# Designing a nanobody against a Caudoviricetes tail assembly chaperone

The surface covered by the nanobody was a patch of helices and loops on a tail assembly chaperone from Caudoviricetes, where charged side chains lay among aromatic and aliphatic ones. All structures and changes in binding described here were computed, not measured.

Target sequence: MTVKETLTTAKELLQTSGWAKGDLIKDDGCLCALGAVGLATGHEAAIRGDDYDIFDEDPKASAAVKALVDQIPEKTLKKLWLDTSNPDYSFIHEFNDAPDTSEEDVLALFDKAIQAQGE

Starting nanobody: EVQLVESGGGLVQPGGSLTLSCAASGFTISTYHMAWYRQAPGKKRELVAGVYTTGKAFYMDSVKGRFTISRDNAKNSVYLQMNSLRAEDTAVYYCAAKNRRDRGKIYWGQGTLVTVSS

A model of the two together, with the target as the first chain:
Amino acid sequence: MTVKETLTTAKELLQTSGWAKGDLIKDDGCLCALGAVGLATGHEAAIRGDDYDIFDEDPKASAAVKALVDQIPEKTLKKLWLDTSNPDYSFIHEFNDAPDTSEEDVLALFDKAIQAQGE
Amino acid sequence: EVQLVESGGGLVQPGGSLTLSCAASGFTISTYHMAWYRQAPGKKRELVAGVYTTGKAFYMDSVKGRFTISRDNAKNSVYLQMNSLRAEDTAVYYCAAKNRRDRGKIYWGQGTLVTVSS
């Protein structure tokens, strides 16, 4: 419902389903960060169909994506050559898939985004 | 068929200059972030400089002030002006292209060798 609730649900889905690189959702149910947001916002069919449009089109998904993007460290954005003047959902999957990114790093990103939403 | 073709590499003395070119075919670079990477013998390929679709450029610290990247969307080409070359700049230089919405997909050129030696 709220951005904070969406992010919390997405983090829980990552922890229970398993974390993945490369796809929104794997055949075994493992999720990337972006796929977890998609599930948390009720878009299971879209993420299984590799449909990224929901992250632009659904205000709940878009807000959660923005909250996550806002927490990616600037040094990380530079290393990934992501254009900070034009952020979008691709920042999430590029962060998720970076060779040096661990599951712990992705879960920490969710924690920072959740905390930024306040109480 | 998507292709990136680098040219302009060669042998140069320390302190010299070279201009590398990258011609793209099979796609239009206007919606792609463009970059130059380099790989020295026995080392990992590393990002050198990039230019976003907006024209904004960024550089690794080791080349900042010496190298200039530019794009010419009308000619479907990207350039790297390399000045004040040093021995440590010796590497194969690769052109790379990435659309921001293509997850994990990077198009690579074949590379062009730059040797900086006295």

Residues were numbered sequentially along each chain, not by an antibody convention. Each variant was made from the running best, initially the starting nanobody, by replacements in its binding loops (CDR1, CDR2 and CDR3).

1. The first variant combined R to V at position 100 with R to Y at position 103, both in CDR3. The starting nanobody had no reliable placement on the target, so neither arginine had assignable contacts. In this binder, the pair reduced predicted binding. The variant was also unplaced, leaving no structural explanation, and the start remained the running best.

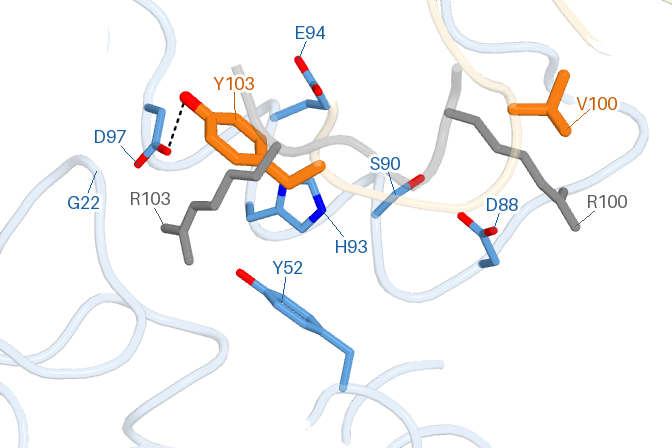
R to V at position 100 and R to Y at position 103, with old side chains gray, new ones orange, and target residues including D88, H93 and D97 blue. Throughout, dashed lines are the polar contacts of just the one model drawn; the discussion ignores those that don't recur across predictions.

2. In CDR1, H to A at position 33 shortened a residue whose contacts were likewise undefined. Per the model, binding relative to the running best moved upward. The nanobody now took a definite position, with A33 against target W81, which suggested that removing the histidine ring made room for the bulky tryptophan. A33 was carried forward.

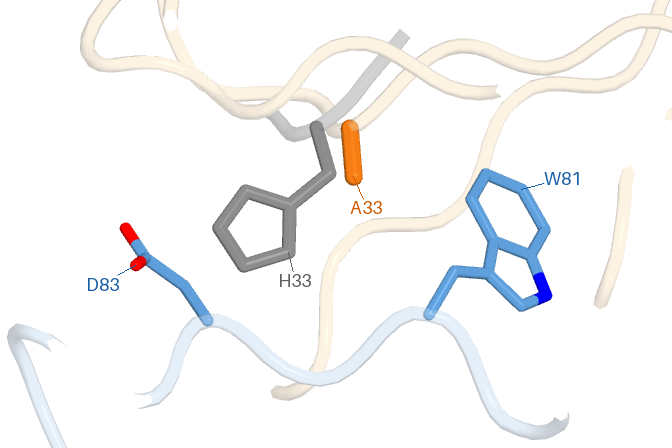
H to A at position 33, with target W81 and D83.

3. Y to H at position 52 altered a CDR2 tyrosine that lay against target W81, L82 and D83 and hydrogen-bonded to the L82 backbone. When this replacement was introduced into the running best, predicted binding was weakened. Histidine touched the same residues but bonded to the W81 backbone instead, and binder A96 lost contact with W81. The smaller ring may have seated this target loop less well, and tyrosine stayed.

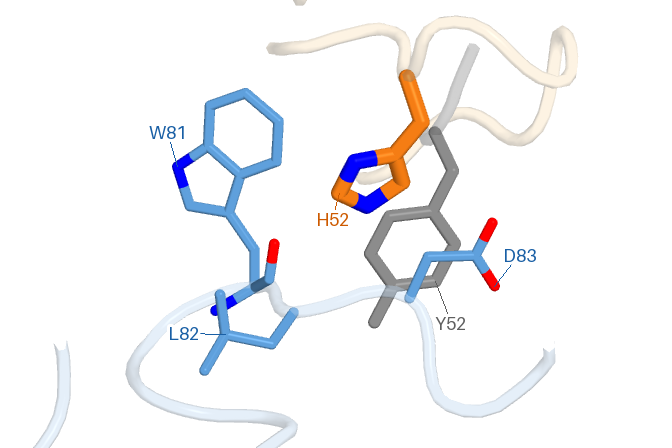
Y to H at position 52, with target W81, L82 and D83.

4. T to Y at position 54 enlarged a CDR2 residue that only grazed target D83. In this binder, the replacement reduced computed binding. No dependable complex emerged, so poor accommodation of the large ring was only a conjecture. Threonine was retained.

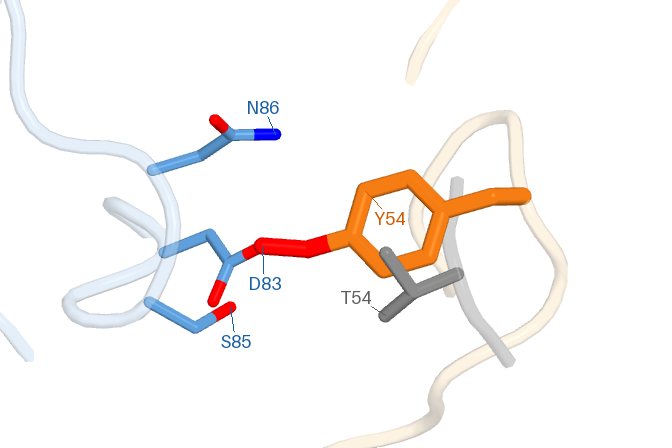
T to Y at position 54, with target D83, S85 and N86.

5. A to I at position 33 put a branched side chain where alanine met target W81. Per the model, binding moved downward from the running best, which kept A33. The nanobody lost its defined placement, probably because isoleucine, like the original histidine, occupied space needed by the tryptophan.

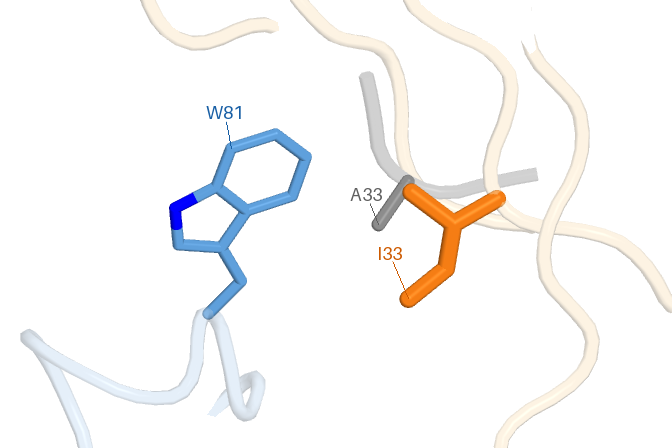
A to I at position 33, with target W81.

6. K to F at position 98 replaced a CDR3 lysine that rested against target W81 and E94 and formed a salt bridge with the latter. When phenylalanine was introduced, predicted binding was greatly weakened, and the variant could not be placed reliably. Lysine offers both a hydrocarbon stem and a charged tip, and a rigid, neutral ring presumably could not serve both neighbors. K98 stayed.

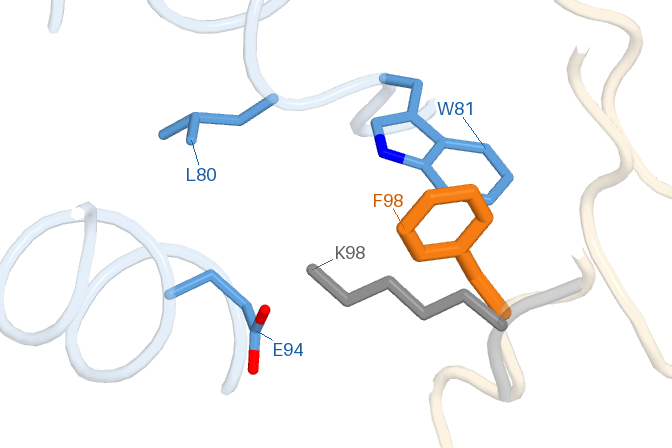
K to F at position 98, laid onto the earlier design's pose, with target L80, W81 and E94.

7. A to Y at position 33 was paired with Y to F at position 52. Both old residues touched target W81, and binder Y52 also met D83 and bonded to the L82 backbone. In this binder, the pair sharply reduced predicted binding and was discarded. No clear binding arrangement remained. Crowding at 33 or loss of the hydroxyl at 52 could have been responsible, but their effects were not separable.

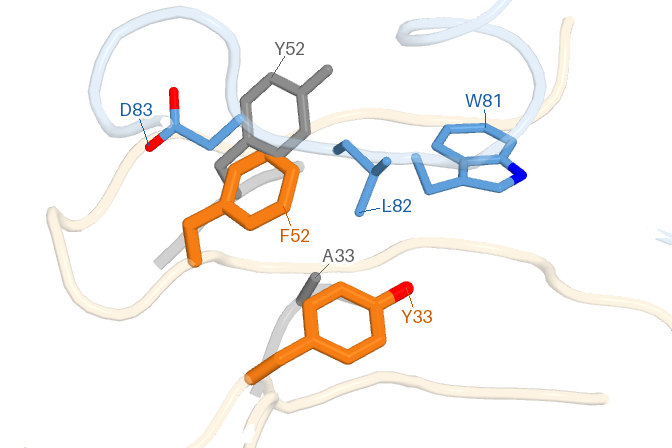
A to Y at position 33 and Y to F at position 52, with target W81, L82 and D83.

8. Y to L at position 52 exchanged the ring lying along target W81, L82 and D83 for an aliphatic group. Modelled binding moved far below the running best, and the placement became uncertain. Together with the histidine result, this suggested that the target loop suited a long aromatic side chain with a hydrogen-bonding tip. Tyrosine was kept.

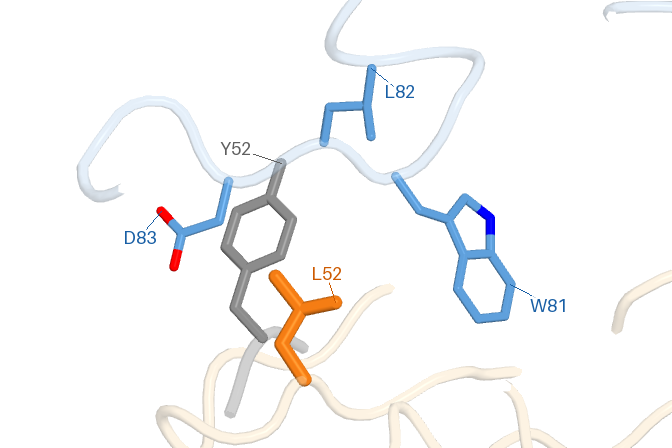
Y to L at position 52, with target W81, L82 and D83.

9. M to V at position 34 accompanied R to V at position 103. M34, in CDR1, scarcely reached target W81. R103 contacted target G22, D23 and H93, hydrogen-bonded to the target's own Y52, and formed a salt bridge with its D97. When both valines were introduced, predicted binding was weakened, and neither was kept. V34 remained marginal, while V103 touched only target Y52 and H93. The binder's G104 backbone gained a hydrogen bond to H93, perhaps too little to offset arginine's lost polar contacts, although position 34 may also have contributed.

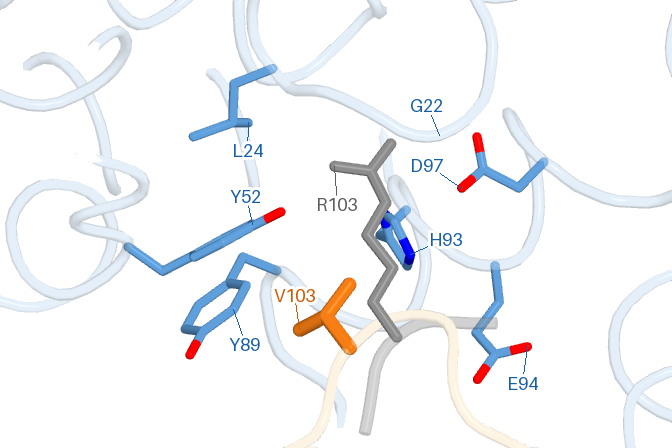
R to V at position 103, with target G22, Y52, H93 and D97.

10. Y to R at position 52 was combined with A to P at position 97. The tyrosine lay along target W81, L82 and D83, whereas the CDR3 alanine only brushed W81. In this binder, the replacements greatly reduced expected binding and were dropped. The complex was no longer well defined. Loss of the aromatic ring and distortion of the backbone by proline were both plausible causes.

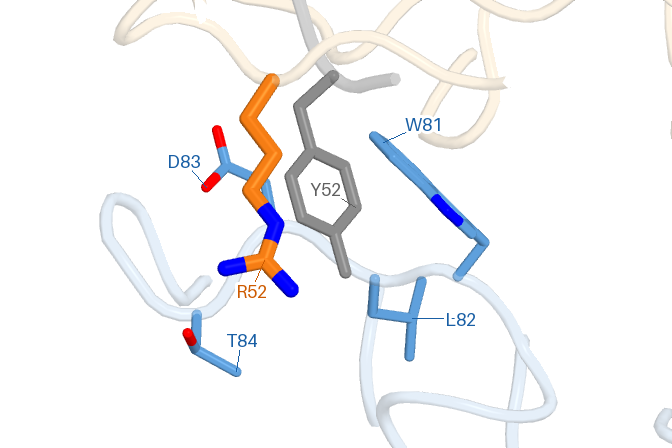
Y to R at position 52, with target W81, L82, D83 and T84.

11. M to I at position 34 came with R to H at position 100. M34 had little contact with target W81, while R100 formed a salt bridge with target D88, touched S90 and hydrogen-bonded to the N86 backbone. Per the model, binding moved upward, and this variant became the running best. I34 stayed peripheral, but H100 nestled against target W81, L82 and E94 and bonded to the L80 backbone. Binder R101 gained a salt bridge with target D56 and contact with D88, and the binder's Y59 backbone bonded to target K78. The compact histidine may have helped enclose W81, although neither replacement was tested alone.

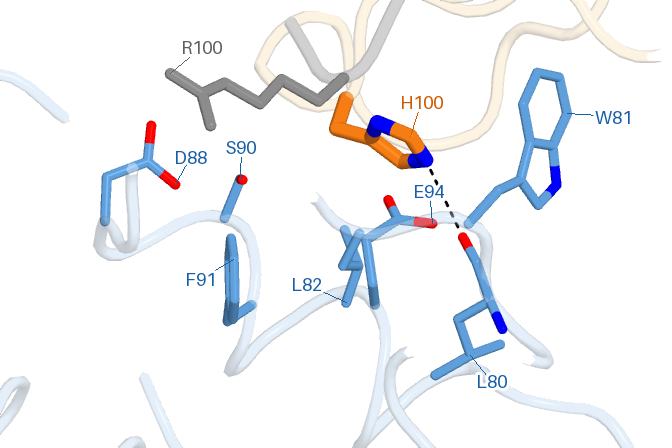
R to H at position 100, with target L80, W81, L82, D88 and E94.

12. A to R at position 33 and F to M at position 58, in CDR2, changed residues that both bordered target W81. When they were introduced into the running best, computed binding was severely weakened, and both were rejected. No settled placement was found. Arginine fitted the pattern of poorly tolerated bulk at 33, though losing the phenylalanine ring may also have mattered.

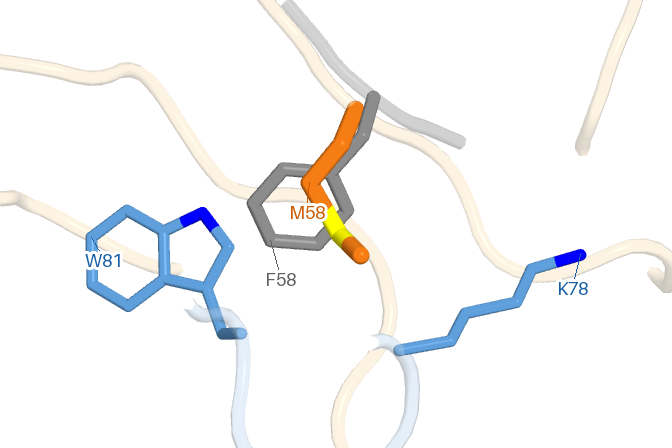
F to M at position 58, with target K78 and W81.

13. G to S at position 104 added a small polar side chain to a CDR3 residue with no consistent target contact. In this binder, the replacement greatly boosted predicted binding and was carried forward. Serine made no lasting contact either. Binder K64 came near the similarly charged target K78, and binder R103 lost a contact with target C32, so the contacts did not explain the gain. Serine, being less flexible than glycine, may have steadied the loop.

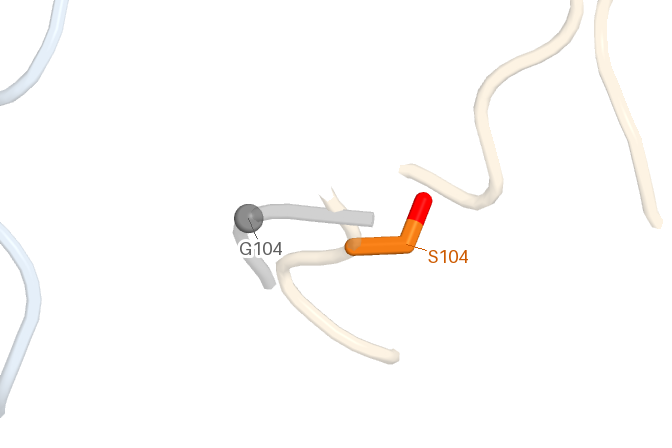
G to S at position 104, with no target residue near enough to be drawn.

14. T to Y at position 54 was made in the new running best, where threonine still only skimmed target D83. Per the model, binding moved steeply downward, and T54 stayed. Tyrosine lay against D83 and hydrogen-bonded to it, and binder R103 regained target C32. However, binder Y37 lost its packing against target W81, and binder F58 and Y59 lost their contacts with target K78. The local gain apparently came at the cost of the fit elsewhere.

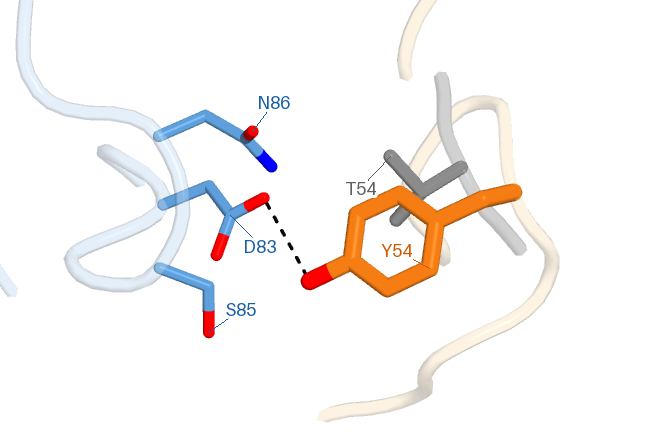
T to Y at position 54, with target D83, S85 and N86.

15. I to M at position 34 and H to R at position 100 restored the starting residues. I34 hardly met target W81, whereas H100 touched target W81, L82 and E94 and hydrogen-bonded with L80 and H93. When the reversal was introduced, predicted binding was greatly weakened, and it was not kept. The nanobody had no reliable orientation, although M34 and R100 had allowed one alongside G104. This supported the value of I34 and H100 as a pair without separating them.

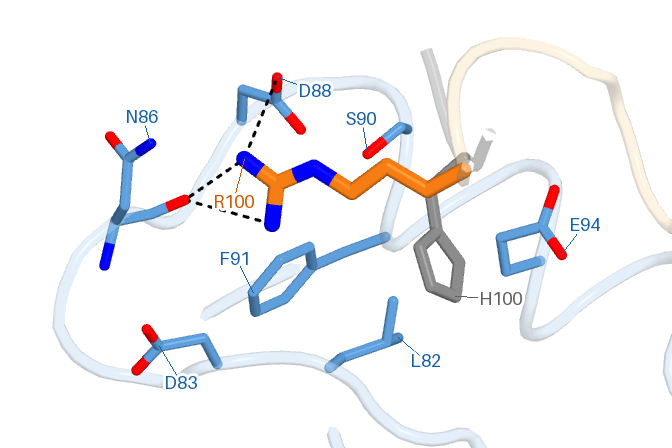
H to R at position 100, with target L82, N86, D88 and E94.

16. A to L at position 35 enlarged a CDR1 alanine that sat against target W81. In this binder, leucine strongly reduced modelled binding, so alanine remained. L35 made no stable target contact, binder Y37 lost both its hydrogen bond and its packing with W81, and binder F58 parted from target K78. Leucine probably kept the tryptophan from settling into its pocket.

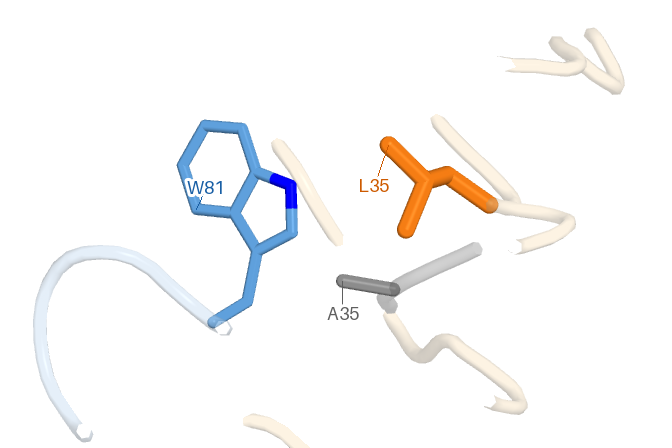
A to L at position 35, with target W81.

17. A to V at position 97 was joined by R to I at position 103. The alanine lay at the fringe of target W81, while the arginine engaged target G22, D23, Y52, H93 and D97. Computed binding fell far below the running best, which was retained, and the variant had no trustworthy placement. As in variant 9, a hydrophobic residue at 103 could not supply the salt bridge, a likely cost, though added bulk at 97 could have shared the blame.

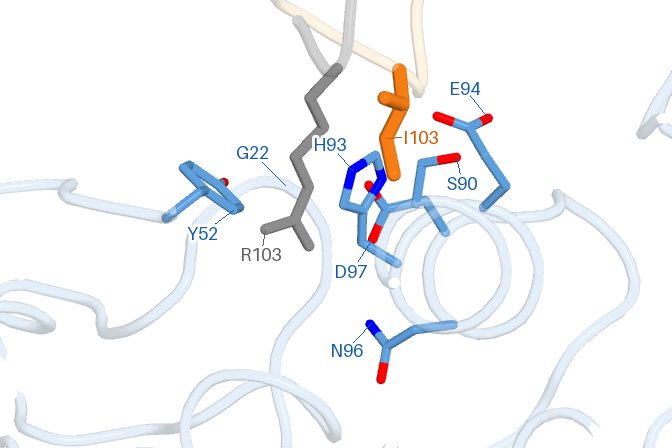
R to I at position 103, laid onto the earlier design's pose, with target G22, Y52, H93 and D97.

18. K to T at position 56, in CDR2, accompanied R to I at position 101, in CDR3. K56 formed a salt bridge with target D83, and R101 paired with target D56 and D88 while resting on Y89. When both replacements were introduced, predicted binding was greatly weakened, and neither was adopted. T56 had no persistent partner, I101 only brushed target D88, Y89, S90 and H93, and binder F58 lost target K78. Removing positive charges opposite these aspartates was the likely cause, with each share unknown.

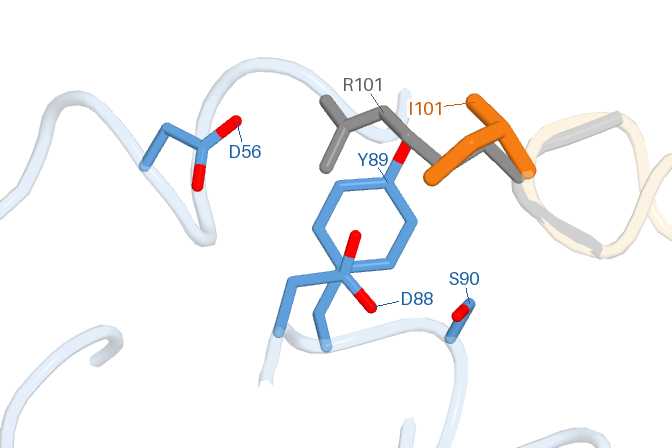
R to I at position 101, with target D56, D88, Y89 and S90.

19. R to L at position 101 and R to K at position 103 replaced the arginines that paired with target D56 and D88 and with target D97, respectively. In this binder, the combination sharply reduced predicted binding and was set aside. No well-defined complex remained. Keeping a positive charge at 103 was not enough in this pair, but the loss of R101 alone might have explained the result.

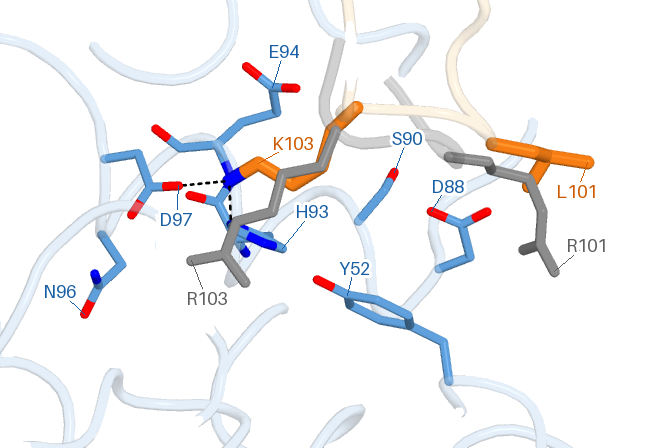
R to L at position 101 and R to K at position 103, with target Y52, D88, H93 and D97.

The best design overall was variant 13, predicted to bind far better than the start and modelled with a confident interface. It carried H to A at position 33, M to I at position 34, R to H at position 100 and G to S at position 104.

Final nanobody: EVQLVESGGGLVQPGGSLTLSCAASGFTISTYAIAWYRQAPGKKRELVAGVYTTGKAFYMDSVKGRFTISRDNAKNSVYLQMNSLRAEDTAVYYCAAKNHRDRSKIYWGQGTLVTVSS

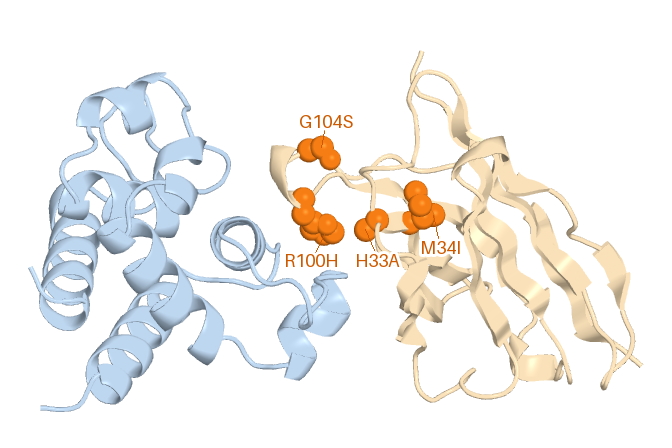
The whole final complex, with the target pale blue, the binder pale orange, and side chains that differ from the start as orange spheres.

The predictions favored, above all, a binder that made a pocket for target W81. Small alanines at binder positions 33 and 35 appeared to leave the necessary room, while Y37, L47, Y52, F58, A96, K98, H100 and I106 surrounded the tryptophan. Tyrosine was preferred at 52, where it combined ring contacts with a hydrogen bond to the target backbone. Histidine at 100 was favored together with isoleucine at 34, and serine was favored over glycine at 104 despite having no steady target contact.

Around this pocket, the predictions favored long, positively charged side chains facing the target's acids: binder K56 opposite D83, K98 opposite E94, R101 opposite D56 and D88, and R103 opposite D97. Of these, only K98 was tested alone. The changes to avoid, as modelled, were added bulk at 33 or 35, tyrosine at 54, loss of the tyrosine at 52, and neutral replacements for those basic residues.